# Shaping an antibody Fv against a DUF2726 protein

An arginine on a strand of the target, met by aspartates from the antibody's heavy chain, is the most distinctive feature of this site. The target is a DUF2726 domain-containing protein from Xanthomonadaceae, possibly a single domain of it.

Target sequence: MYREFVMSSLTADLKANGYAVLTSPSDDVDWIVSKPNVQPFAVEFRSYKNLRYFLDSPYSKGRRKARVLGKALPIYCVGVDSDDERIAVDRGLIRKLGSYASQLKLKEYVAA

Starting Fv: VH: QVQLKESGPDLVQPSQTLSLTCTVSGFSLTDYDVHWVRQPPGKGLEWVGTLWDDGDAYYNSALKSRLSISRDTSKNQVFLKLSSLETEDTAMYYCTRDSYGDSSSGHFGYWGQGTSVTVSS VL: DIQMTQTTSSLSASLGDRVTFSCRASQDTYFMLNWYQQKPDGTVKLLIFYATSLQSGVPSRFSGSGSGTDYSLTIANLEQEDFATYFCQQTFYTPFTFGSGTKLEIK

Here is the predicted structure of the unmutated complex.
């Protein structure tokens, strides 16, 4: 429920900002995201009972690659705590989206 | 300055193995992907395969059974081997570097001059 | 495999003209579409990537546009060095296929 709501909301916001969002054909990642003039990237959603584990993990650091579609793409993670209805976002994704990060409400969940 | 240069035989016979070398400078093979692209006379460009920055290779499925791409990072060289040659393998062969160092994009930002290969008996 | 179609094999134009090259993909490429220039001597260079991004060192008279399956390259104010063959390429997934090219000839 909450994971699906987050995915639906982020998809709508990304599309409103000119991004194409494709459900990945590979089980390794959830989305391929692209926009004119922007390097394409992958997104995965991971479930956590405590988002501090996500923030302390390599999955929040924005330095990973995924091999999909015969290419290596940057991959960013959104950590989802469905019990508390919160997300935390890979800092690399925040940098990638730039000014659109606030429009996507992503800054609400980037806790230090 | 980023440079790539292809070298190898200009004439080979059918059934033999083509061996080409791409010598690179201005970047590390462990940081960037290198691609091979070919162009038969009077025809368009065809992607042959990719050597990823970790040394794994990925091939065009039409050529995969005859194709090997590898490297020697200490010599700044990428190798293409194409076995069981046919006259249809006659082409200009190019090596190119991917534009990005931290992810493969599949776009060929830097090109060698190309080397002409003729497959004829 | 994704087929890339450039239906026009050649265009004629004069210095100073504006020309547009068309490219159609057999399926959506999600802006992962590049343009290349090949000179008569066989040298190739990347012009446009991700549909609209200008490669470093490419003059601003070159621009890219399009989405979905239909993409275009435009050259404004044609110069002598622009008379070459232009290829589109999809980079959505392998094999990274190219169009057959459109040759730009001086009128």
């Amino acid at each position: 429920m909450y994971r699906e709501f987050v995915m639906s909301s982020l998809t709508a916001d990304l599309k409103a900002n000119g991004y194409a969002v494709l459900t990945s054909p590979s089980d390794d990642v959830d989305w391929i995201v692209s926009k004119p003039n922007v390097q394409p990237f992958a997104v995965e959603f991971r479930s956590y009972k405590n988002l501090r584990y996500f923030l302390d993990s390599p999955y929040s650091k924005g330095r990973r690659k995924a091999r999909v579609l015969g290419k290596a793409l940057p991959i960013y993670c959104v950590g989802v705590d469905s019990d508390d209805e919160r997300i935390a976002v890979d800092r690399g994704l925040i940098r990638k989206l730039g000014s659109y990060a606030s429009q996507l409400k992503l800054k609400e969940y980037v806790a230090a | 300055q980023v440079q790539l240069k292809e070298s190898g035989p200009d004439l080979v016979q059918p059934s033999q193995t083509l061996s080409l070398t791409c010598t690179v400078s201005g970047f590390s093979l462990t940081d960037y992907d290198v691609h091979w692209v070919r162009q038969p006379p009077g025809k368009g460009l065809e992607w042959v395969g990719t050597l990823w920055d970790d040394g794994d290779a990925y091939y065009n499925s039409a050529l995969k059974s005859r194709l090997s791409i590898s490297r020697d990072t200490s010599k700044n060289q990428v190798f293409l081997k194409l076995s069981s040659l046919e006259t249809e393998d006659t082409a200009m062969y190019y090596c190119t570097r991917d534009s990005y160092g931290d992810s493969s994009s599949g776009h060929f930002g830097y090109w060698g001059q190309g080397t002409s290969v003729t497959v004829s008996s | 495999d994704i087929q890339m179609t450039q239906t026009t094999s050649s265009l004629s134009a004069s210095l100073g003209d504006r020309v547009t090259f068309s490219c159609r993909a057999s399926q959506d490429t999600y802006f992962m579409l590049n343009w290349y220039q090949q000179k008569p001597d066989g040298t190739v260079k990347l012009l446009i990537f991700y549909a609209t991004s200008l490669q470093s060192g490419v003059p601003s008279r070159f621009s890219g546009s399009g989405s979905g399956t239909d993409y275009s390259l435009t050259i404004a104010n044609l110069e002598q060095e622009d008379f070459a063959t232009y290829f589109c390429q999809q980079t959505f997934y392998t094999p990274f296929t190219f169009g057959s090219g459109t040759k730009l000839e001086i009128k």

That arginine is R67. Heavy CDR-H3 lies along target K65 and A72, while the light chain covers A20, L22 and the loops around N37 and G70. Numbering is sequential along each chain, and antibody residues are marked heavy or light.

All structures and changes in binding here come from computation, not experiment. Each variant is built on and compared with the reference, the best design so far.

## 1. Heavy 58 and light 30

Y becomes T at both heavy position 58, which rests on target G70, and light position 30, which lies against L22 and makes a backbone hydrogen bond to S34. The pair is predicted to weaken binding and is dropped. Light T30 keeps those contacts and adds others to A20 and S34, but heavy T58 loses G70, and light Y50 loses its backbone bond to N37. Threonine may be too short to replace the heavy-chain ring.

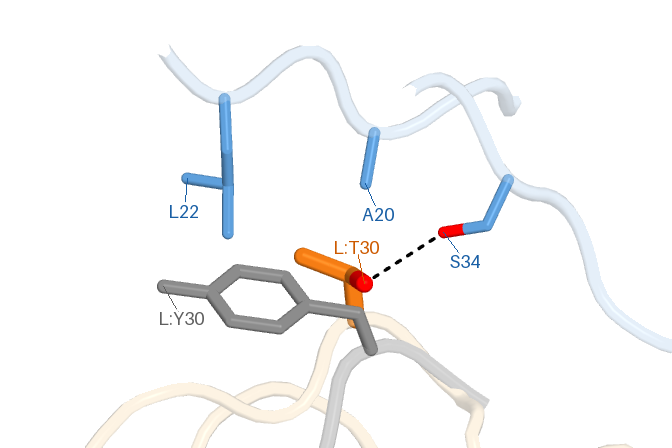
Light Y to T at 30 near target A20, L22 and S34, with the old side chain gray, the new one orange and the target blue. Here and below, any dashes link polar atoms that lie close in one sampled model; the text follows the consensus of the predictions, so the two can differ.

## 2. Heavy 102 and 103

The heavy substitutions are D to E at position 102, which hydrogen-bonds to target K65 through backbone, and S to E at 103, which bonds to Q39. They are predicted to be very harmful, so the reference stays. The complex cannot be modelled reliably, which leaves the cause open.

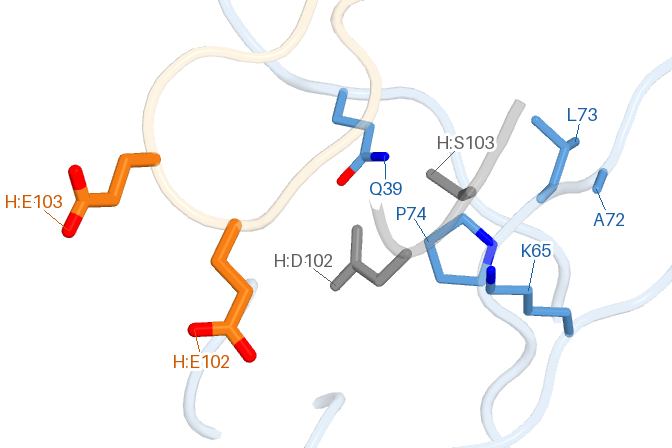
Heavy D to E at 102 and S to E at 103, overlaid on the reference pose near target Q39, K65 and A72.

## 3. Light 94

Light T94 touches target G70 and pairs backbones with L69. Changing T to I is predicted to be harmless, but brings no gain and is not kept. Isoleucine stays on G70 without the backbone bond, while heavy W52 gains contact with K71, perhaps in compensation.

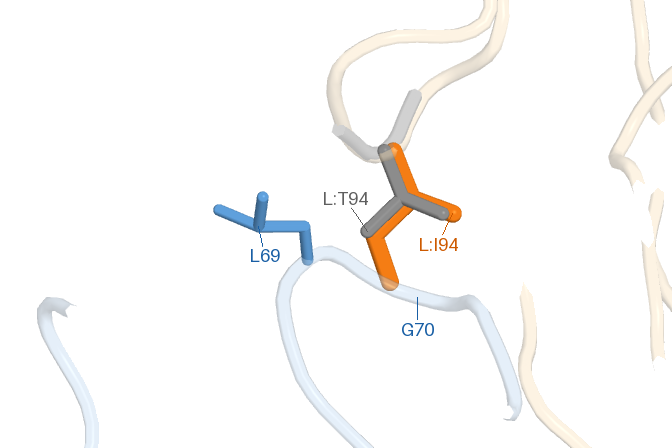
Light T to I at 94 beside target L69 and G70.

## 4. Heavy 103 and light 31

This variant combines S to Y at heavy position 103, the partner of target Q39, with F to Y at light position 31, which sits against A20, K35 and P36. Binding is predicted to weaken, and neither is adopted. With no dependable pose, the blame cannot be assigned.

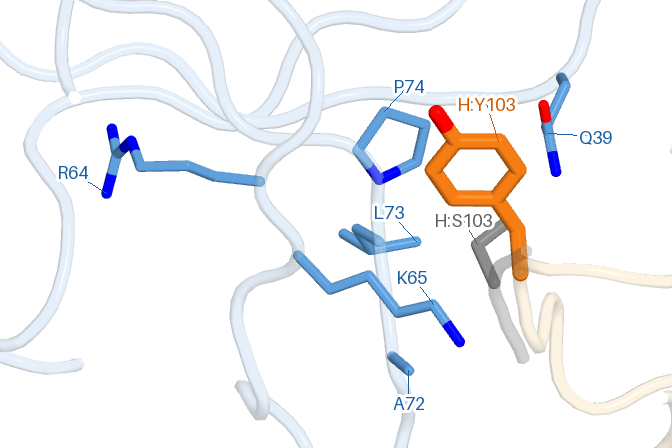
Heavy S to Y at 103 among target Q39, K65, A72 and P74.

## 5. Heavy 54

D to Y at heavy position 54 replaces an aspartate that forms a salt bridge with target R67. The substitution is predicted to weaken binding greatly and is rejected. The new pose is uncertain, but losing the negative charge beside the arginine is the likely cause.

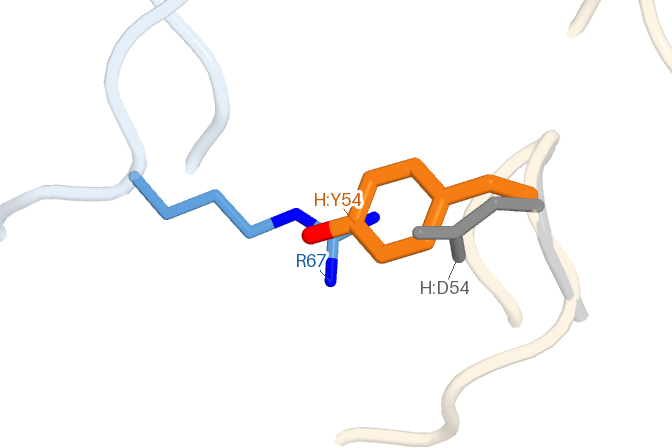
Heavy D to Y at 54, overlaid on the reference pose beside target R67.

## 6. Heavy 100 and 102

Heavy position 100, without a stable target contact, goes from Y to L, and 102, bonded to target K65, from D to K. Together they are predicted to be harmless, and the reference stands. Leucine reaches Q39, and lysine keeps the K65 bond despite the reversed charge, probably because the bond uses backbone. Light F92 gains a backbone bond to K71 as light T94 loses its own to L69.

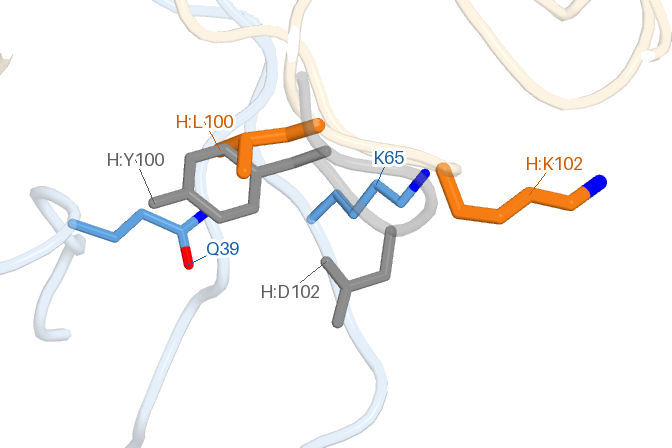
Heavy Y to L at 100 and D to K at 102 near target Q39 and K65.

## 7. Heavy 100

Y to Q at heavy position 100 again replaces the tyrosine that makes no lasting target contact. It is predicted to strengthen binding, and the variant becomes the reference. Glutamine only grazes target Q39. A flexible amide may suit that polar neighbour, though so light a contact hardly explains the gain.

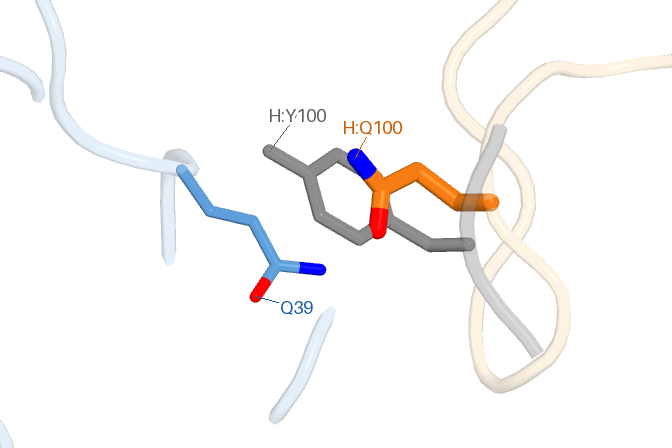
Heavy Y to Q at 100 beside target Q39.

## 8. Light 32 and 94

The light chain takes M to Y at position 32, which leans on target P40, and T to Q at 94, beside L69 and G70. A large loss of binding is predicted, and both are discarded. No convincing pose emerges. A rigid ring may crowd the space that methionine fills, but the glutamine could also be responsible.

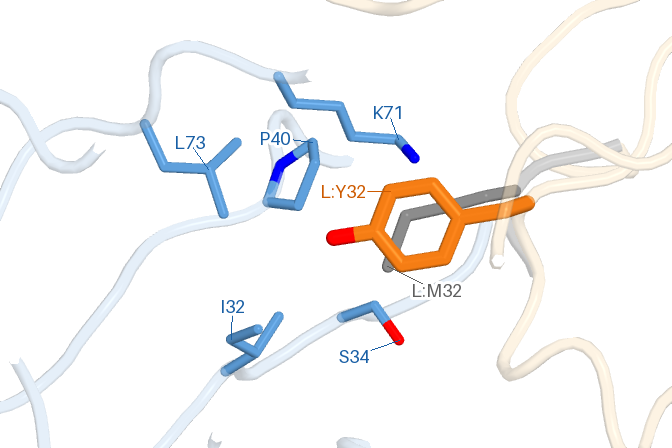
Light M to Y at 32 among target I32, S34, P40, K71 and L73.

## 9. Heavy 52 and light 30

W to Y at heavy position 52, which lies against target R67, accompanies Y to T at light position 30, next to L22 and S34. This combination is predicted to be very harmful and is set aside. Its pose is unresolved. Tryptophan's broad face may suit arginine better, although the light substitution, now in a second weaker variant, is also suspect.

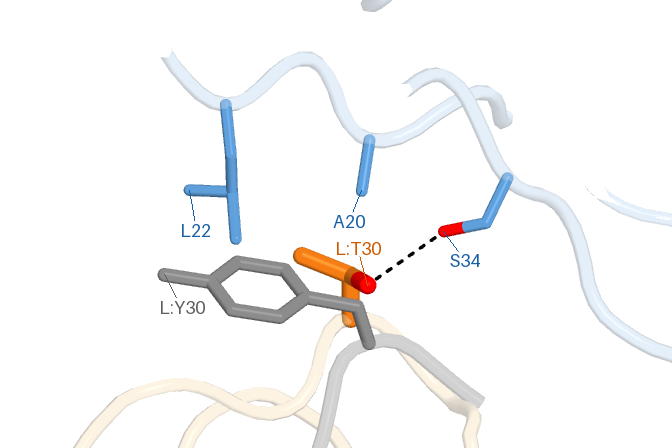
Light Y to T at 30 near target A20, L22 and S34.

## 10. Heavy 104 and light 91

Heavy S104 touches target K71 and A72 and pairs backbones with A72, while light T91 makes a backbone bond to K71. S to I at the first and T to D at the second are predicted to leave binding about the same, and are not retained. Isoleucine merely brushes A72 and L73, losing the backbone pairing. Aspartate keeps the K71 bond but forms no salt bridge.

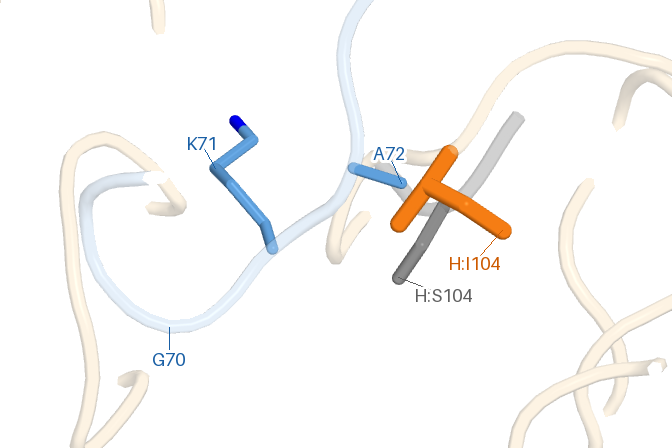
Heavy S to I at 104 near target G70, K71 and A72.

## 11. Heavy 103 and light 93

S to Y at heavy position 103, bonded to target Q39, now comes with Y to A at light position 93, which touches L69. The pair is predicted to be helpful and enters the reference. The new tyrosine leaves Q39 and settles against K65, A72, L73 and P74, a largely nonpolar surface suited to a ring. Alanine still reaches L69, and light F96 picks up G70. The contrast with variant 4 casts suspicion on the tyrosine tried at light 31, though neither substitution here is tested alone.

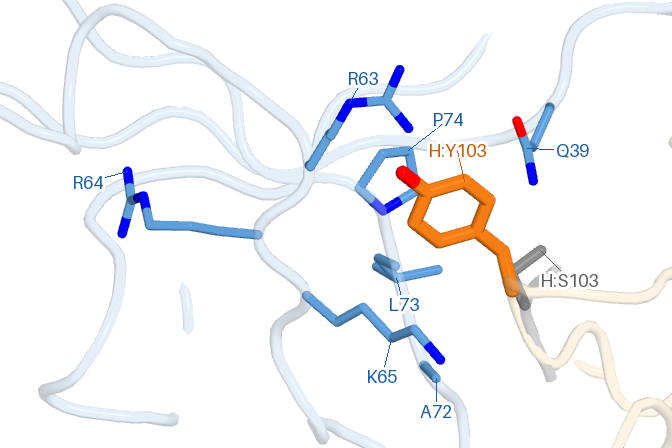
Heavy Y replacing S at 103, with target K65, A72, L73 and P74.

## 12. Heavy 54 and light 94

Heavy position 54, the salt-bridge partner of target R67, changes from D to L. Light position 94, now only skimming L69 and G70, changes from T to R. Binding is predicted to weaken sharply, so the reference holds. Arginine lies on G70, while leucine scarcely reaches R67. As in variant 5, the lost salt bridge is a plausible cause.

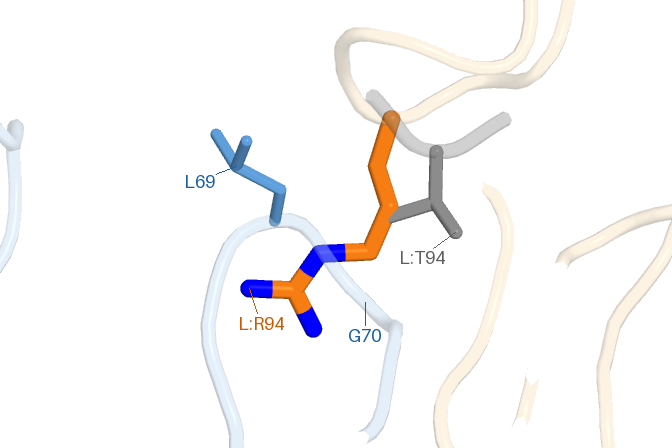
Light T to R at 94 beside target L69 and G70.

## 13. Heavy 101

G to E at heavy position 101 adds a side chain where there is no persistent target contact. It is predicted to be harmless and is not carried forward. Glutamate finds no partner either. Heavy D53 gains a salt bridge to target K65 and heavy S104 a bond to the A72 backbone, perhaps offset by light T52 releasing N37 and light F96 leaving G70.

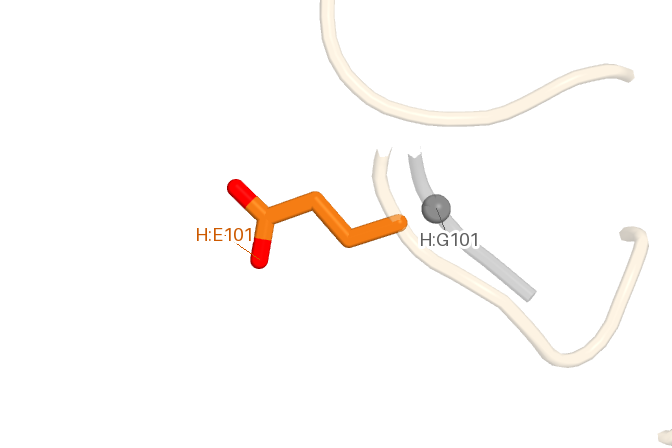
Heavy G to E at 101, with no target residue near enough to draw.

## 14. Heavy 33 and light 51

D to A at heavy position 33 and A to V at light position 51 both alter residues with no regular target contact. They are predicted to strengthen binding and join the reference. Alanine stays clear of the target, and valine just reaches P36. Heavy D53 forms a salt bridge with K65, and light T94 regains its hold on L69 and G70, while contacts from heavy S104, light T52 and light F96 are lost. The benefit appears indirect, and the bridge alone may not explain it, since variant 13 has it too.

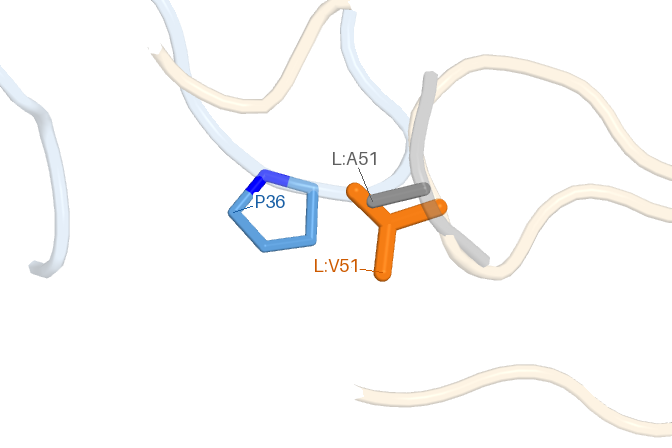
Light A to V at 51 next to target P36.

## 15. Heavy 103 and light 31

Y to R at heavy position 103 replaces the ring on target K65, A72, L73 and P74, and F to M at light position 31 replaces the one on A20, K35 and P36. The prediction is much weaker binding, and both are dropped. Methionine keeps the same neighbours. Arginine bonds to Q39 and retains only P74 from its patch, and the bridge from heavy D53 to K65 disappears. Lost packing and a positive charge near K65 may both contribute.

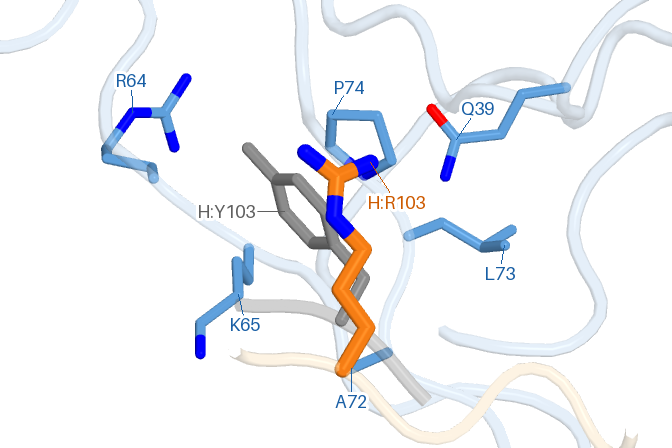
Heavy Y to R at 103 among target Q39, K65, A72 and P74.

## 16. Heavy 102, 105 and 107, and light 92

The heavy chain takes D to G at position 102, bonded to target K65; S to G at 105, at the edge of K71; and H to N at 107, with no steady contact. The light chain takes F to L at 92, which touches L22 and L69 and makes a backbone bond to K71. The set is predicted to be helpful and becomes the reference. The backbone bonds survive. Leucine gives up L22 and L69, light Y50 packs less on N37, and light Y30 spreads onto A20 and V21. Smaller side chains may let the loops settle better, but no single substitution can take the credit.

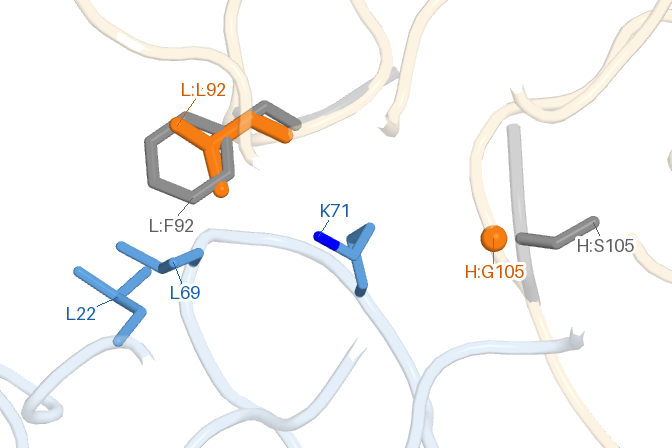
Light F to L at 92 and heavy S to G at 105 near target L22, L69 and K71.

## 17. Heavy 56 and 104, and light 30 and 32

Heavy D to E at position 56 alters a salt-bridge partner of target R67, and S to L at 104 alters the backbone partner of A72. Light Y to W at 30 enlarges the ring on A20, V21 and L22, and M to K at 32 puts a charge against P40. Together they are predicted to be very harmful and are rejected. Without a trustworthy pose, crowding and buried charge are only possible explanations.

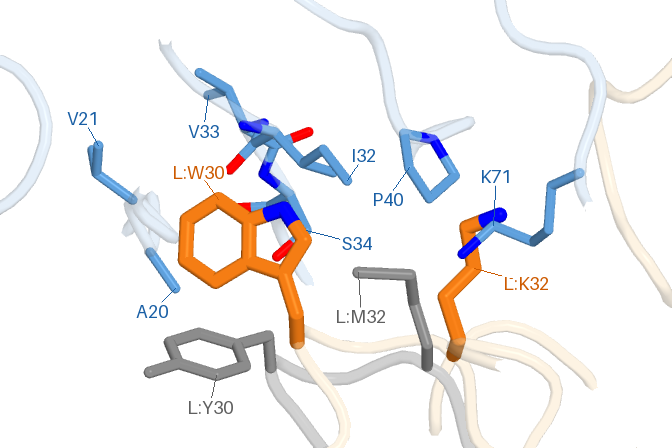
Light Y to W at 30 and M to K at 32, overlaid on the reference pose near target A20, V21, S34 and P40.

## What this target wants

Variant 16 is the best design, predicted to bind far better than the start, with a confidently modelled interface. It accumulates the substitutions of variants 7, 11, 14 and 16.

Final Fv: VH: QVQLKESGPDLVQPSQTLSLTCTVSGFSLTDYAVHWVRQPPGKGLEWVGTLWDDGDAYYNSALKSRLSISRDTSKNQVFLKLSSLETEDTAMYYCTRDSQGGYSGGNFGYWGQGTSVTVSS VL: DIQMTQTTSSLSASLGDRVTFSCRASQDTYFMLNWYQQKPDGTVKLLIFYVTSLQSGVPSRFSGSGSGTDYSLTIANLEQEDFATYFCQQTLATPFTFGSGTKLEIK

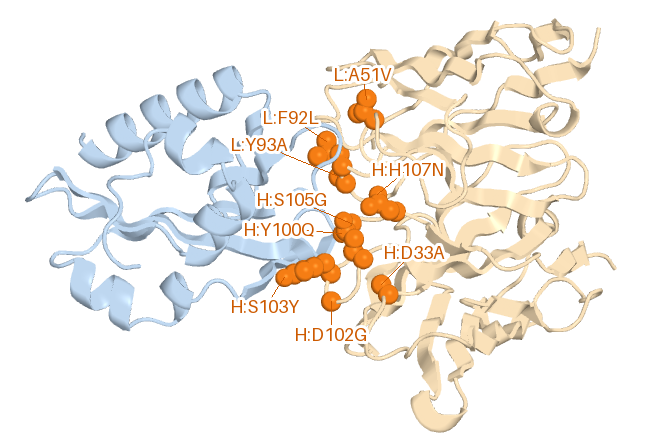
The final complex, with the target pale blue, the Fv pale orange and side chains that differ from the start as orange spheres.

The predictions favor an acidic CDR-H2, with heavy D54 and D56 at target R67, W52 lying against that arginine, and D53 at K65. The evidence is clearest for D54. In CDR-H3 they favor a ring at heavy 103 over A72, L73 and P74, and glutamine at heavy 100, which hydrogen-bonds to Q39 in the final model.

Light Y30, F31, M32 and Y50 cover the target from A20 to L22 and from S34 to P40, and appear best kept aromatic or nonpolar as they are. Heavy 102 and light 91 and 92 bond through backbone and tolerate different side chains, while alanine suffices at light 93.

The predictions argue against removing the charge at heavy 54 or placing charged residues at heavy 103. They also discourage replacing heavy W52, heavy Y58 or light 30 to 32, although those warnings rest on combined substitutions.